Editing an antibody Fv against a cupin protein

The target is a cupin domain-containing protein from an Acidimicrobiia bacterium, possibly just one domain of it.

Target sequence: MPVIRLEEMPEIAQTGPGLDTIIMKKVIGSSKSDPSFTGPDDTSSLSITHVRVWGQLRRTICNESDRVLFIVEGGGVALVGYEPPQGFKSGDFILIPKGTPYECEGDFTYLVINSPAYREGTDFPA

Starting design: VH: EVQLVQSGGGLVQPGRSLRLSCTASGFRFYFARMSWVRQAPGKGLEWVGFIDSKALGGTTEYAASVKGRFTISRDDSKSIAYLQMNSLKTEDTAVYYCTRLLRSLLYWGQGTLVTVSS VL: DVVMTQSPLSLPVTPGEPASISCRSSQSLLLYEGYYSLDWYLQKPGQSPQLLIYLASRRASGVPDRFSGSGSGTDFTLKISRVEAEDVGVYYCMQIDKDYTVTFGPGTKVDIK

Here is the predicted structure of the unmutated complex.
Amino acid sequence: MPVIRLEEMPEIAQTGPGLDTIIMKKVIGSSKSDPSFTGPDDTSSLSITHVRVWGQLRRTICNESDRVLFIVEGGGVALVGYEPPQGFKSGDFILIPKGTPYECEGDFTYLVINSPAYREGTDFPA
Amino acid sequence: EVQLVQSGGGLVQPGRSLRLSCTASGFRFYFARMSWVRQAPGKGLEWVGFIDSKALGGTTEYAASVKGRFTISRDDSKSIAYLQMNSLKTEDTAVYYCTRLLRSLLYWGQGTLVTVSS
Amino acid sequence: DVVMTQSPLSLPVTPGEPASISCRSSQSLLLYEGYYSLDWYLQKPGQSPQLLIYLASRRASGVPDRFSGSGSGTDFTLKISRVEAEDVGVYYCMQIDKDYTVTFGPGTKVDIK
């Protein structure tokens, strides 16, 4: 389907220990490698998930995919690898090469773009 | 474990100043928006103001009842939030709580009593 | 400026019986797609407030399942299915707007009768 409508994508909600709330809609990805992906277009070359966050994206590392976070709305603070913390806002891009730990905190909406597509079980605490 | 440990407070005369401190541990303080809430004796909770993280500009906002008299600041190297209270009035008598503010006030300090009386 | 009200302001209860507290806001508390910025806090005698419910319906960690929150738009309810003696205190609803301005309701004092 050439046009994927976000409002038609299933919601996946997660709550972390600090009451962090993460609302995901998986738009593009691989149902073979990510069982929670039920979207209409299935590919292993990349994944795109729309994410709404109130709180913390806890420090995580993925060794398989490069990630880009495109900030749609809101803002927060990111710590990527060992760089100093940086503020981000709507329109910003955050590059997270594979094997680079990162964390964020804020009240924001973003697209996470993985290449290759996200595979379940490849995000580890760092 | 997350802790917010408060200090400062006490008895002061109207028109005087007082500074409250809130020392944070157990989380990355430089990410956090910090807030103050007060409670007059026998009364409900009243928000006082917040200070944002410095990475987001370190901006402050205040309730109308304290704006112009109170200043919130932070020292990220020590993980301390401050409430500077100037031109104190008897109606500022309250227990003052520091808290971490995002979409909820999950973590609260133990409270610090400020009594403003002649 | 969001105005928060609560009903009742005083609620005597008998242990083992249900209790219900209403909160109303002067404007919609909608944040995002059915999620509302409405918290419930309990302040037990002599203690700091503690979070019970956030986003209108989600229990905070360690909060017993006898506490539940519901509501939407401007009308919200906290329910305690079976009140226990340890539930005595003042219950506050609270909202945080998009600019992080905080407003508390006036509080509901829950006492054992």

The structures here are models, so every effect on binding is a prediction rather than a measurement. Numbering runs sequentially along each chain. Binder residues are marked VH or VL, and unmarked residues belong to the target.

At the start, VH CDR-H1 and CDR-H2 lie over the strands carrying Val77 and Glu103, while CDR-H3 arginines pair with Glu105 and Asp107. VL CDR-L1 gathers around Trp54, and both chains meet Leu19. Each variant is built on and compared with the template, the best design so far.

1. VH Phe31, in CDR-H1, rests on Val77, Glu103 and Glu105. What is the expected affinity change for the VH F31M variant? Result: An increase, and this becomes the template. Methionine keeps Val77 and Glu103 and trades Glu105 for Cys104. VL Leu55 also gains Trp54, while VH Tyr30 loses Leu79. A flexible, unbranched side chain may fit these strands better than a rigid ring.

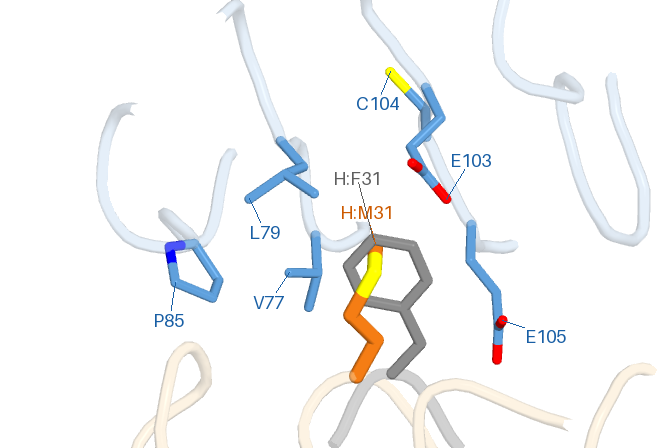
VH F31M near Val77, Glu103, Cys104 and Glu105, with the old side chain gray, the new one orange and target residues blue. The close-ups each come from a single predicted structure, whose polar contacts are dashed; the text follows the consensus of the predictions, so the two can differ.

2. VH Ser104, in CDR-H3, has no steady contact with the target. Would you keep the VH S104N variant or drop it? Result: Keep it as the template; predicted binding improves. Asparagine only grazes Gly18 and Leu19, so the contacts do not explain the gain, though its longer amide could reach backbone groups there.

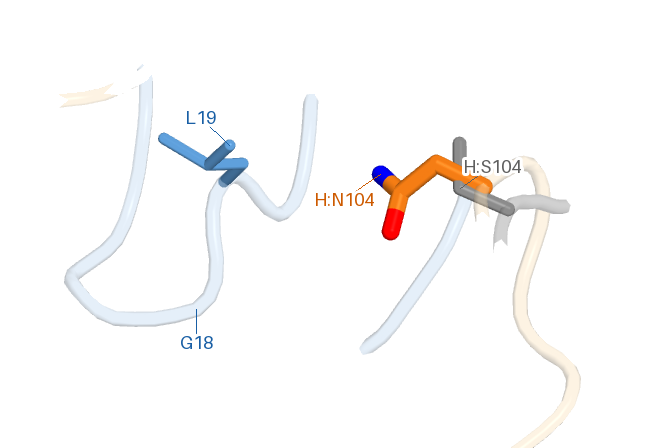
VH S104N beside Gly18 and Leu19.

3. VH Met31 covers Val77, Leu79, Glu103 and Cys104. VL Tyr35 hydrogen-bonds to Glu11 and meets Ile23 and Trp54, VL Tyr54 rests on Leu19, and VL Ala60 brushes it. Is VH M31F + VL Y35L + VL Y54F + VL A60P likely to hurt the interaction? Result: Yes, it likely hurts badly, and the template stays. VL Phe54 and VL Pro60 both contact Leu19, but VL Leu35 retains only Trp54. Losing the Glu11 bond and undoing the earlier methionine edit are both plausible causes.

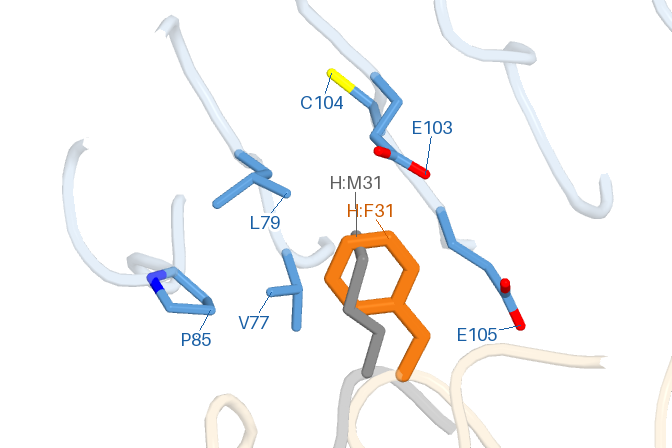
VH M31F near Val77, Leu79, Glu103, Cys104 and Glu105.

4. VH Ala32, in CDR-H1, just reaches Glu105. True or false: with VH A32M, the binder is predicted to bind less well than the template. Result: True, so the edit is dropped. Methionine presses against Glu105, but VH Arg100 loses its salt bridge to that residue and VH Ala55 loses Gln86. The added bulk probably crowds out a useful charge pair.

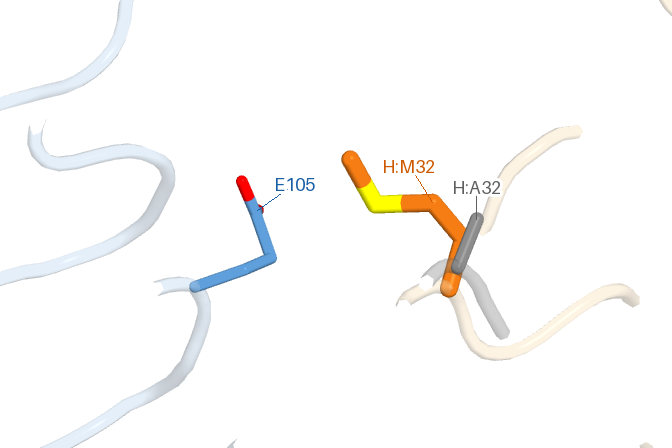
VH A32M beside Glu105.

5. VH Arg100 pairs with Glu105, and VH Arg103 pairs with Asp107 while lying against Trp54. VL Leu31 and VL Tyr32 also meet Trp54, the tyrosine reaching Arg52 too. Is VH R100N + VH R103S + VL L31V + VL Y32K predicted to be better, worse or a tie? Result: Worse by far, and dropped. The model cannot place this variant reliably. Removing the arginines and putting lysine near Arg52 may spoil the charge match, but no edit can be singled out.

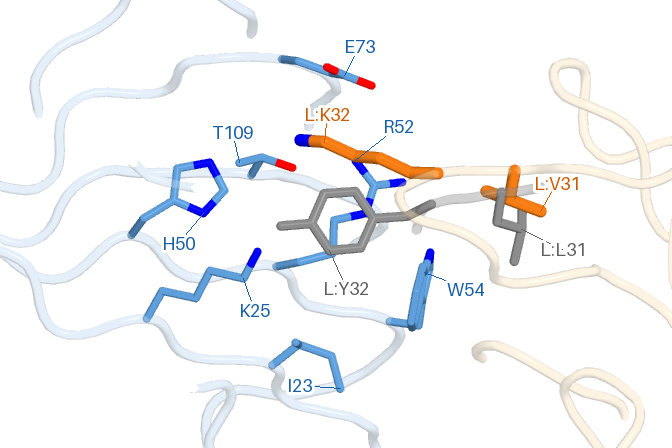
VL Y32K + VL L31V, laid onto the template's pose, near Ile23, Lys25, Arg52 and Trp54.

6. In CDR-H2, VH Ser53 skims Val77 and VH Leu56 covers Gly76 and Val77. VH Leu106 lies on Gly18 and Leu19, and VH Tyr107 grazes Gly18. How is affinity expected to change with VH S53T + L56D + L106Q + Y107H? Result: A large decrease, with no dependable binding pose, so the template stands. One possible cause is placing aspartate against hydrophobic Val77, where a charge would be poorly accommodated.

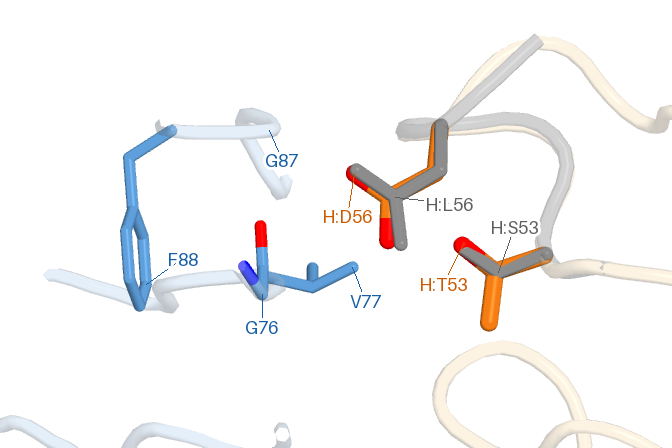
VH L56D + VH S53T, laid onto the template's pose, near Gly76, Val77, Gly87 and Phe88.

7. VH Tyr30 leans on Pro85, VH Ala32 skims Glu105, VH Arg103 meets Trp54 and Asp107, and VH Leu106 covers Gly18 and Leu19. Would you keep or drop VH Y30L + A32S + R103K + L106A? Result: Either way; predicted binding hardly shifts, and the template stays. VH Leu30 holds Pro85, while VH Lys103 keeps Trp54 but loses the salt bridge, and VH Ala106 lets go of the target. New hydrogen bonds from VH Ser32 to Glu105 and from VH Asn104 to the Leu19 backbone may compensate.

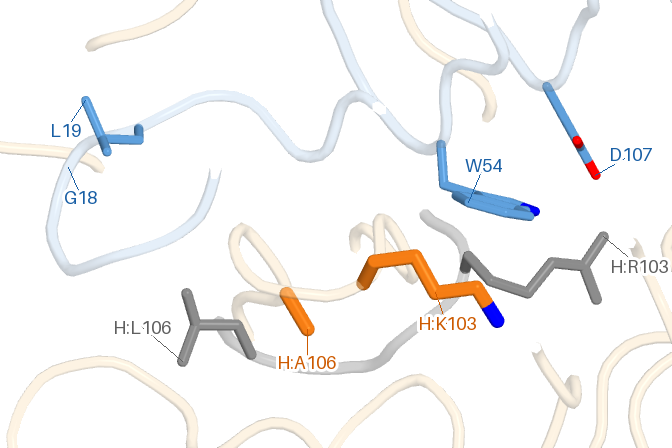
VH R103K + VH L106A with Gly18, Leu19, Trp54 and Asp107.

8. VH Ala55 nestles against Val77, Pro85 and Gln86, and VH Arg103 spans Trp54 and Asp107. VL Tyr35 meets Glu11, Ile23 and Trp54, and VL Tyr54 meets Leu19. Could you say whether VH A55W + VH R103K + VL Y35M + VL Y54F is likely to weaken binding? Result: Yes, greatly; no convincing pose emerges and it is dropped. The lysine was tolerated in the previous combination, so suspicion falls more on tryptophan's bulk or the lost VL Tyr35 hydroxyl.

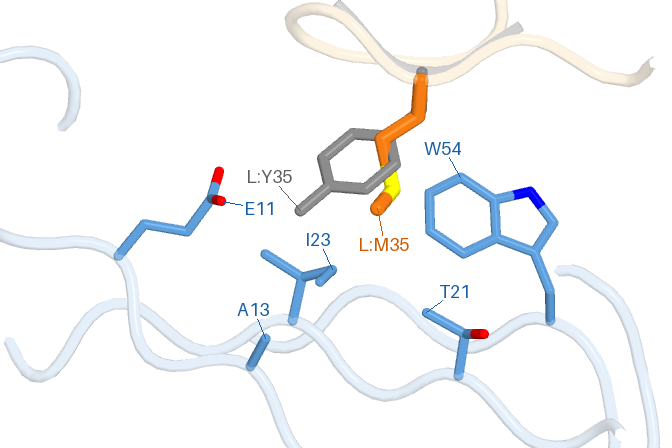
VL Y35M near Glu11, Ile23 and Trp54.

9. VH Leu106, in CDR-H3, contacts Gly18 and Leu19. True or false: VH L106A alone lowers predicted binding. Result: False; it is expected to bind about as well, and the template is unchanged. Alanine makes no steady contact, and VL Tyr54 and VL Arg58 lose theirs. However, VH Asn104 gains hydrogen bonds to Thr21 and the Gly18 backbone, which may make the leucine dispensable.

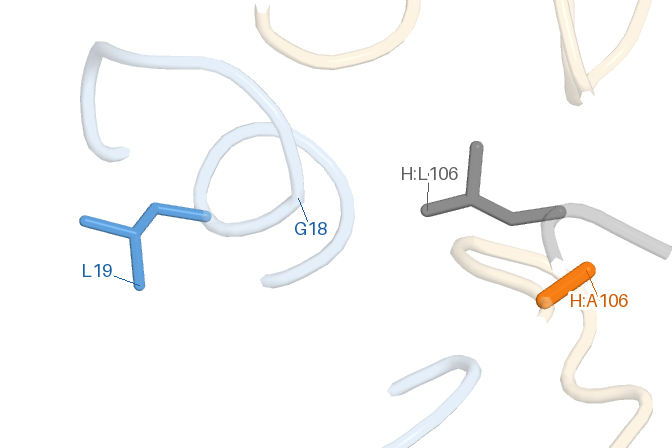
VH L106A beside Gly18 and Leu19.

10. VH Tyr30 contacts Pro85 and VH Leu102 contacts Glu105. VL Arg58 hydrogen-bonds to Thr15, and VL Tyr100 to Asp107. Which prediction fits VH Y30I + VH L102K + VL R58I + VL Y100F: better, worse or tie? Result: Better, and all these edits enter the template. VH Lys102 stays against Glu105 and adds a salt bridge to Asp20. VH Ile30 keeps Pro85, VL Phe100 rests on Asp107 and VL Ile58 merely brushes Thr15. VH Met31 gains Ala78, while VL Glu33 loses its pairing with Lys25. A positive charge suits this acidic patch, though the lysine's share of the gain is not isolated.

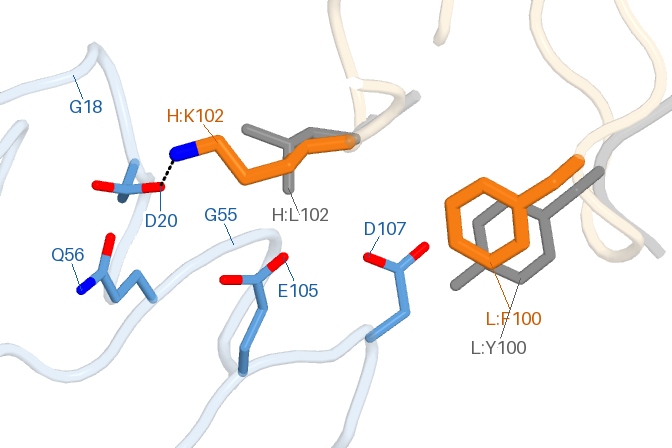
VH L102K + VL Y100F near Asp20, Glu105 and Asp107.

11. VH Met31 now spans Val77, Ala78, Leu79, Glu103 and Cys104. VH Asn104 bonds to the Leu19 backbone, VH Leu106 covers Gly18 and Leu19, and VL Tyr32 meets Arg52 and Trp54. What affinity change is expected for VH M31L + VH N104T + VH L106Y + VL Y32E? Result: A steep decrease, so it is dropped. VL Glu32 forms a salt bridge with Arg52, and VH Tyr106 keeps the leucine's contacts. But VH Leu31 retains only Val77 and Glu103, and VH Thr104 loses the backbone bond. These losses may outweigh the new charge pair.

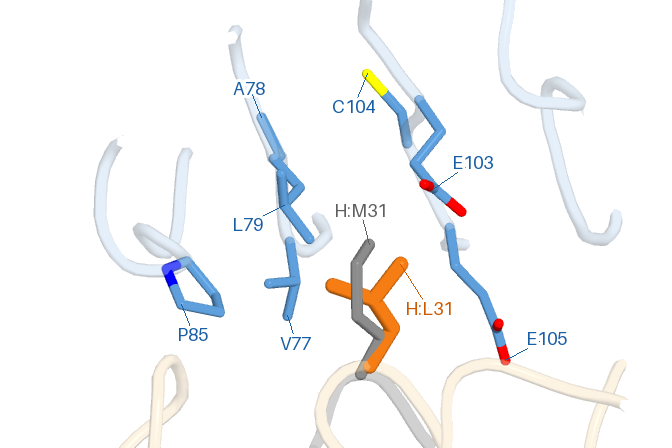
VH M31L near Val77, Ala78, Leu79, Glu103 and Cys104.

12. VL Tyr54, a framework residue, lies against Thr15 and Leu19. Keep or drop the VL Y54R variant? Result: Either way; modelled binding stays about level, so tyrosine remains. Arginine hydrogen-bonds to Thr21 and the backbones of Thr15 and Leu19, and VL Ser61 gains Pro17, but VH Leu106 loses Gly18 and Leu19. The polar gains seem only to replace the lost packing.

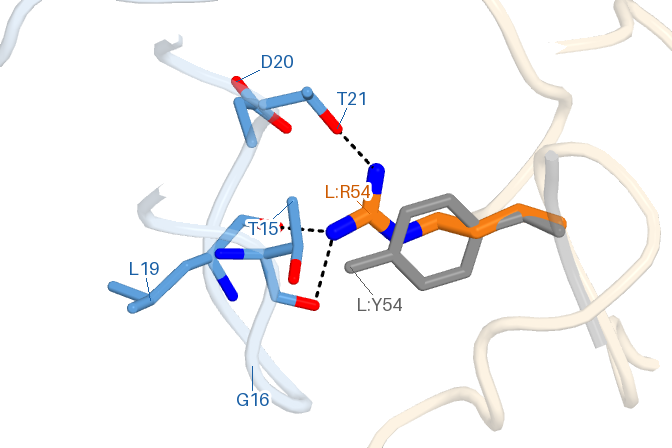
VL Y54R near Thr15, Leu19 and Thr21.

13. VH Arg28 pairs with Glu103 and contacts Leu79, close to the like-charged Arg59. VH Leu56 covers Gly76 and Val77, VH Tyr107 grazes Gly18, and VL Leu55 meets Thr21 and Trp54. Is VH R28L + VH L56S + VH Y107N + VL L55I likely to harm the interaction? Result: Yes, severely; the model finds no trustworthy pose, and the template stays. Giving up the Glu103 salt bridge or the hydrophobic cover on Val77 could be responsible.

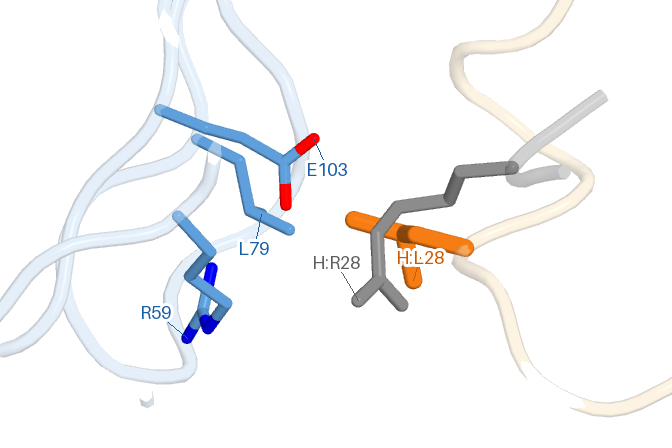
VH R28L near Arg59, Leu79 and Glu103.

14. VH Leu56, in CDR-H2, sits over Gly76 and Val77. True or false: VH L56I reduces expected binding. Result: False; the prediction is about the same, and leucine is retained. Isoleucine loses Gly76 but keeps Val77, suggesting that hydrophobic contact matters more here than exact shape.

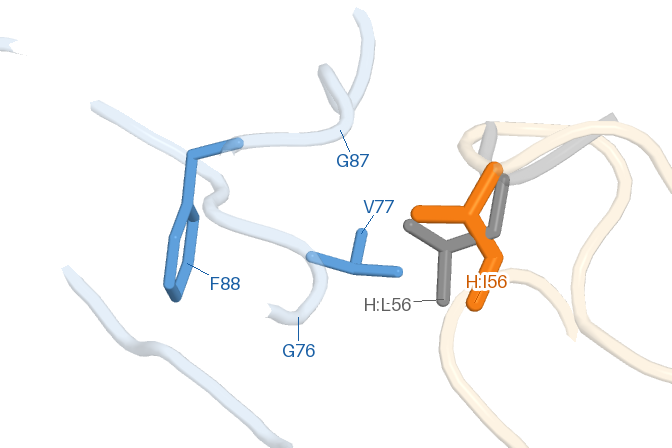
VH L56I beside Gly76 and Val77.

15. VH Ala55 contacts Val77, Pro85 and Gln86 and shares a backbone hydrogen bond with Gly87. VH Lys102 meets Asp20 and Glu105, VL Tyr32 meets Arg52 and Trp54, and VL Tyr54 meets Thr15 and Leu19. Tag the prediction for VH A55M + VH K102S + VL Y32G + VL Y54F as better, worse or tie. Result: Worse, and it is dropped. VH Met55 loses Gln86 and the Gly87 bond, VH Ser102 cannot form the salt bridge, VL Gly32 scarcely reaches Trp54, and VL Phe54 shifts to Gly18. Any of these could contribute, despite new CDR-H3 contacts around Leu19.

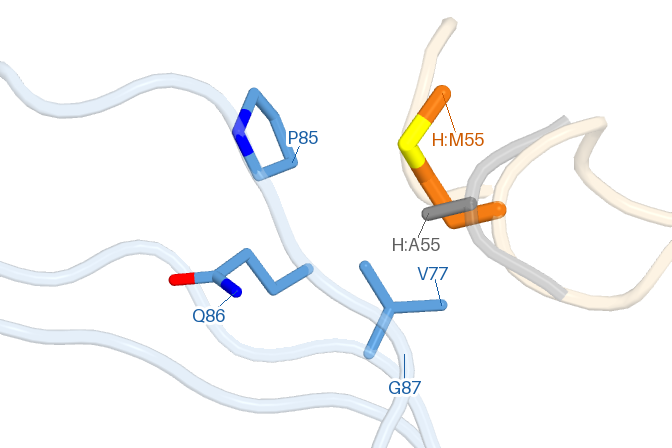
VH A55M near Val77, Pro85, Gln86 and Gly87.

The best design overall is variant 10, carrying VH Y30I + F31M + L102K + S104N and VL R58I + Y100F. Its modelled interface is confident, and it is predicted to bind far better than the start.

Final design: VH: EVQLVQSGGGLVQPGRSLRLSCTASGFRFIMARMSWVRQAPGKGLEWVGFIDSKALGGTTEYAASVKGRFTISRDDSKSIAYLQMNSLKTEDTAVYYCTRLKRNLLYWGQGTLVTVSS VL: DVVMTQSPLSLPVTPGEPASISCRSSQSLLLYEGYYSLDWYLQKPGQSPQLLIYLASIRASGVPDRFSGSGSGTDFTLKISRVEAEDVGVYYCMQIDKDFTVTFGPGTKVDIK

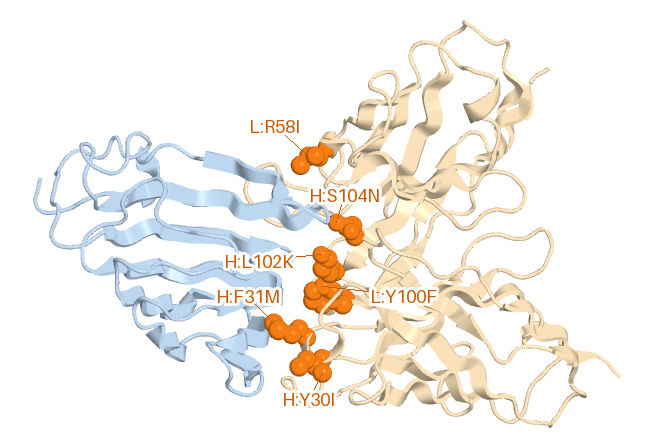
The final complex, with the target pale blue, the binder pale orange and side chains that differ from the start as orange spheres.

So what does this target want? The predictions most directly favor flexible methionine at VH 31, across Val77 and Cys104, and asparagine at VH 104, beside the Leu19 backbone. With evidence mostly from combined edits, they favor positive side chains at VH 28, 100, 102 and 103, facing Glu103, Glu105, Asp20 and Asp107. They also favor leucine or isoleucine at VH 56, and tyrosines at VL 32 and 35 around Trp54, the latter bonding to Glu11. VH 106 tolerates alanine and VL 54 tolerates arginine, without gain. The predictions argue against bulk at VH 32 and, less certainly, against bulk at VH 55, polar residues at VH 56 and stripping positive charge from CDR-H3.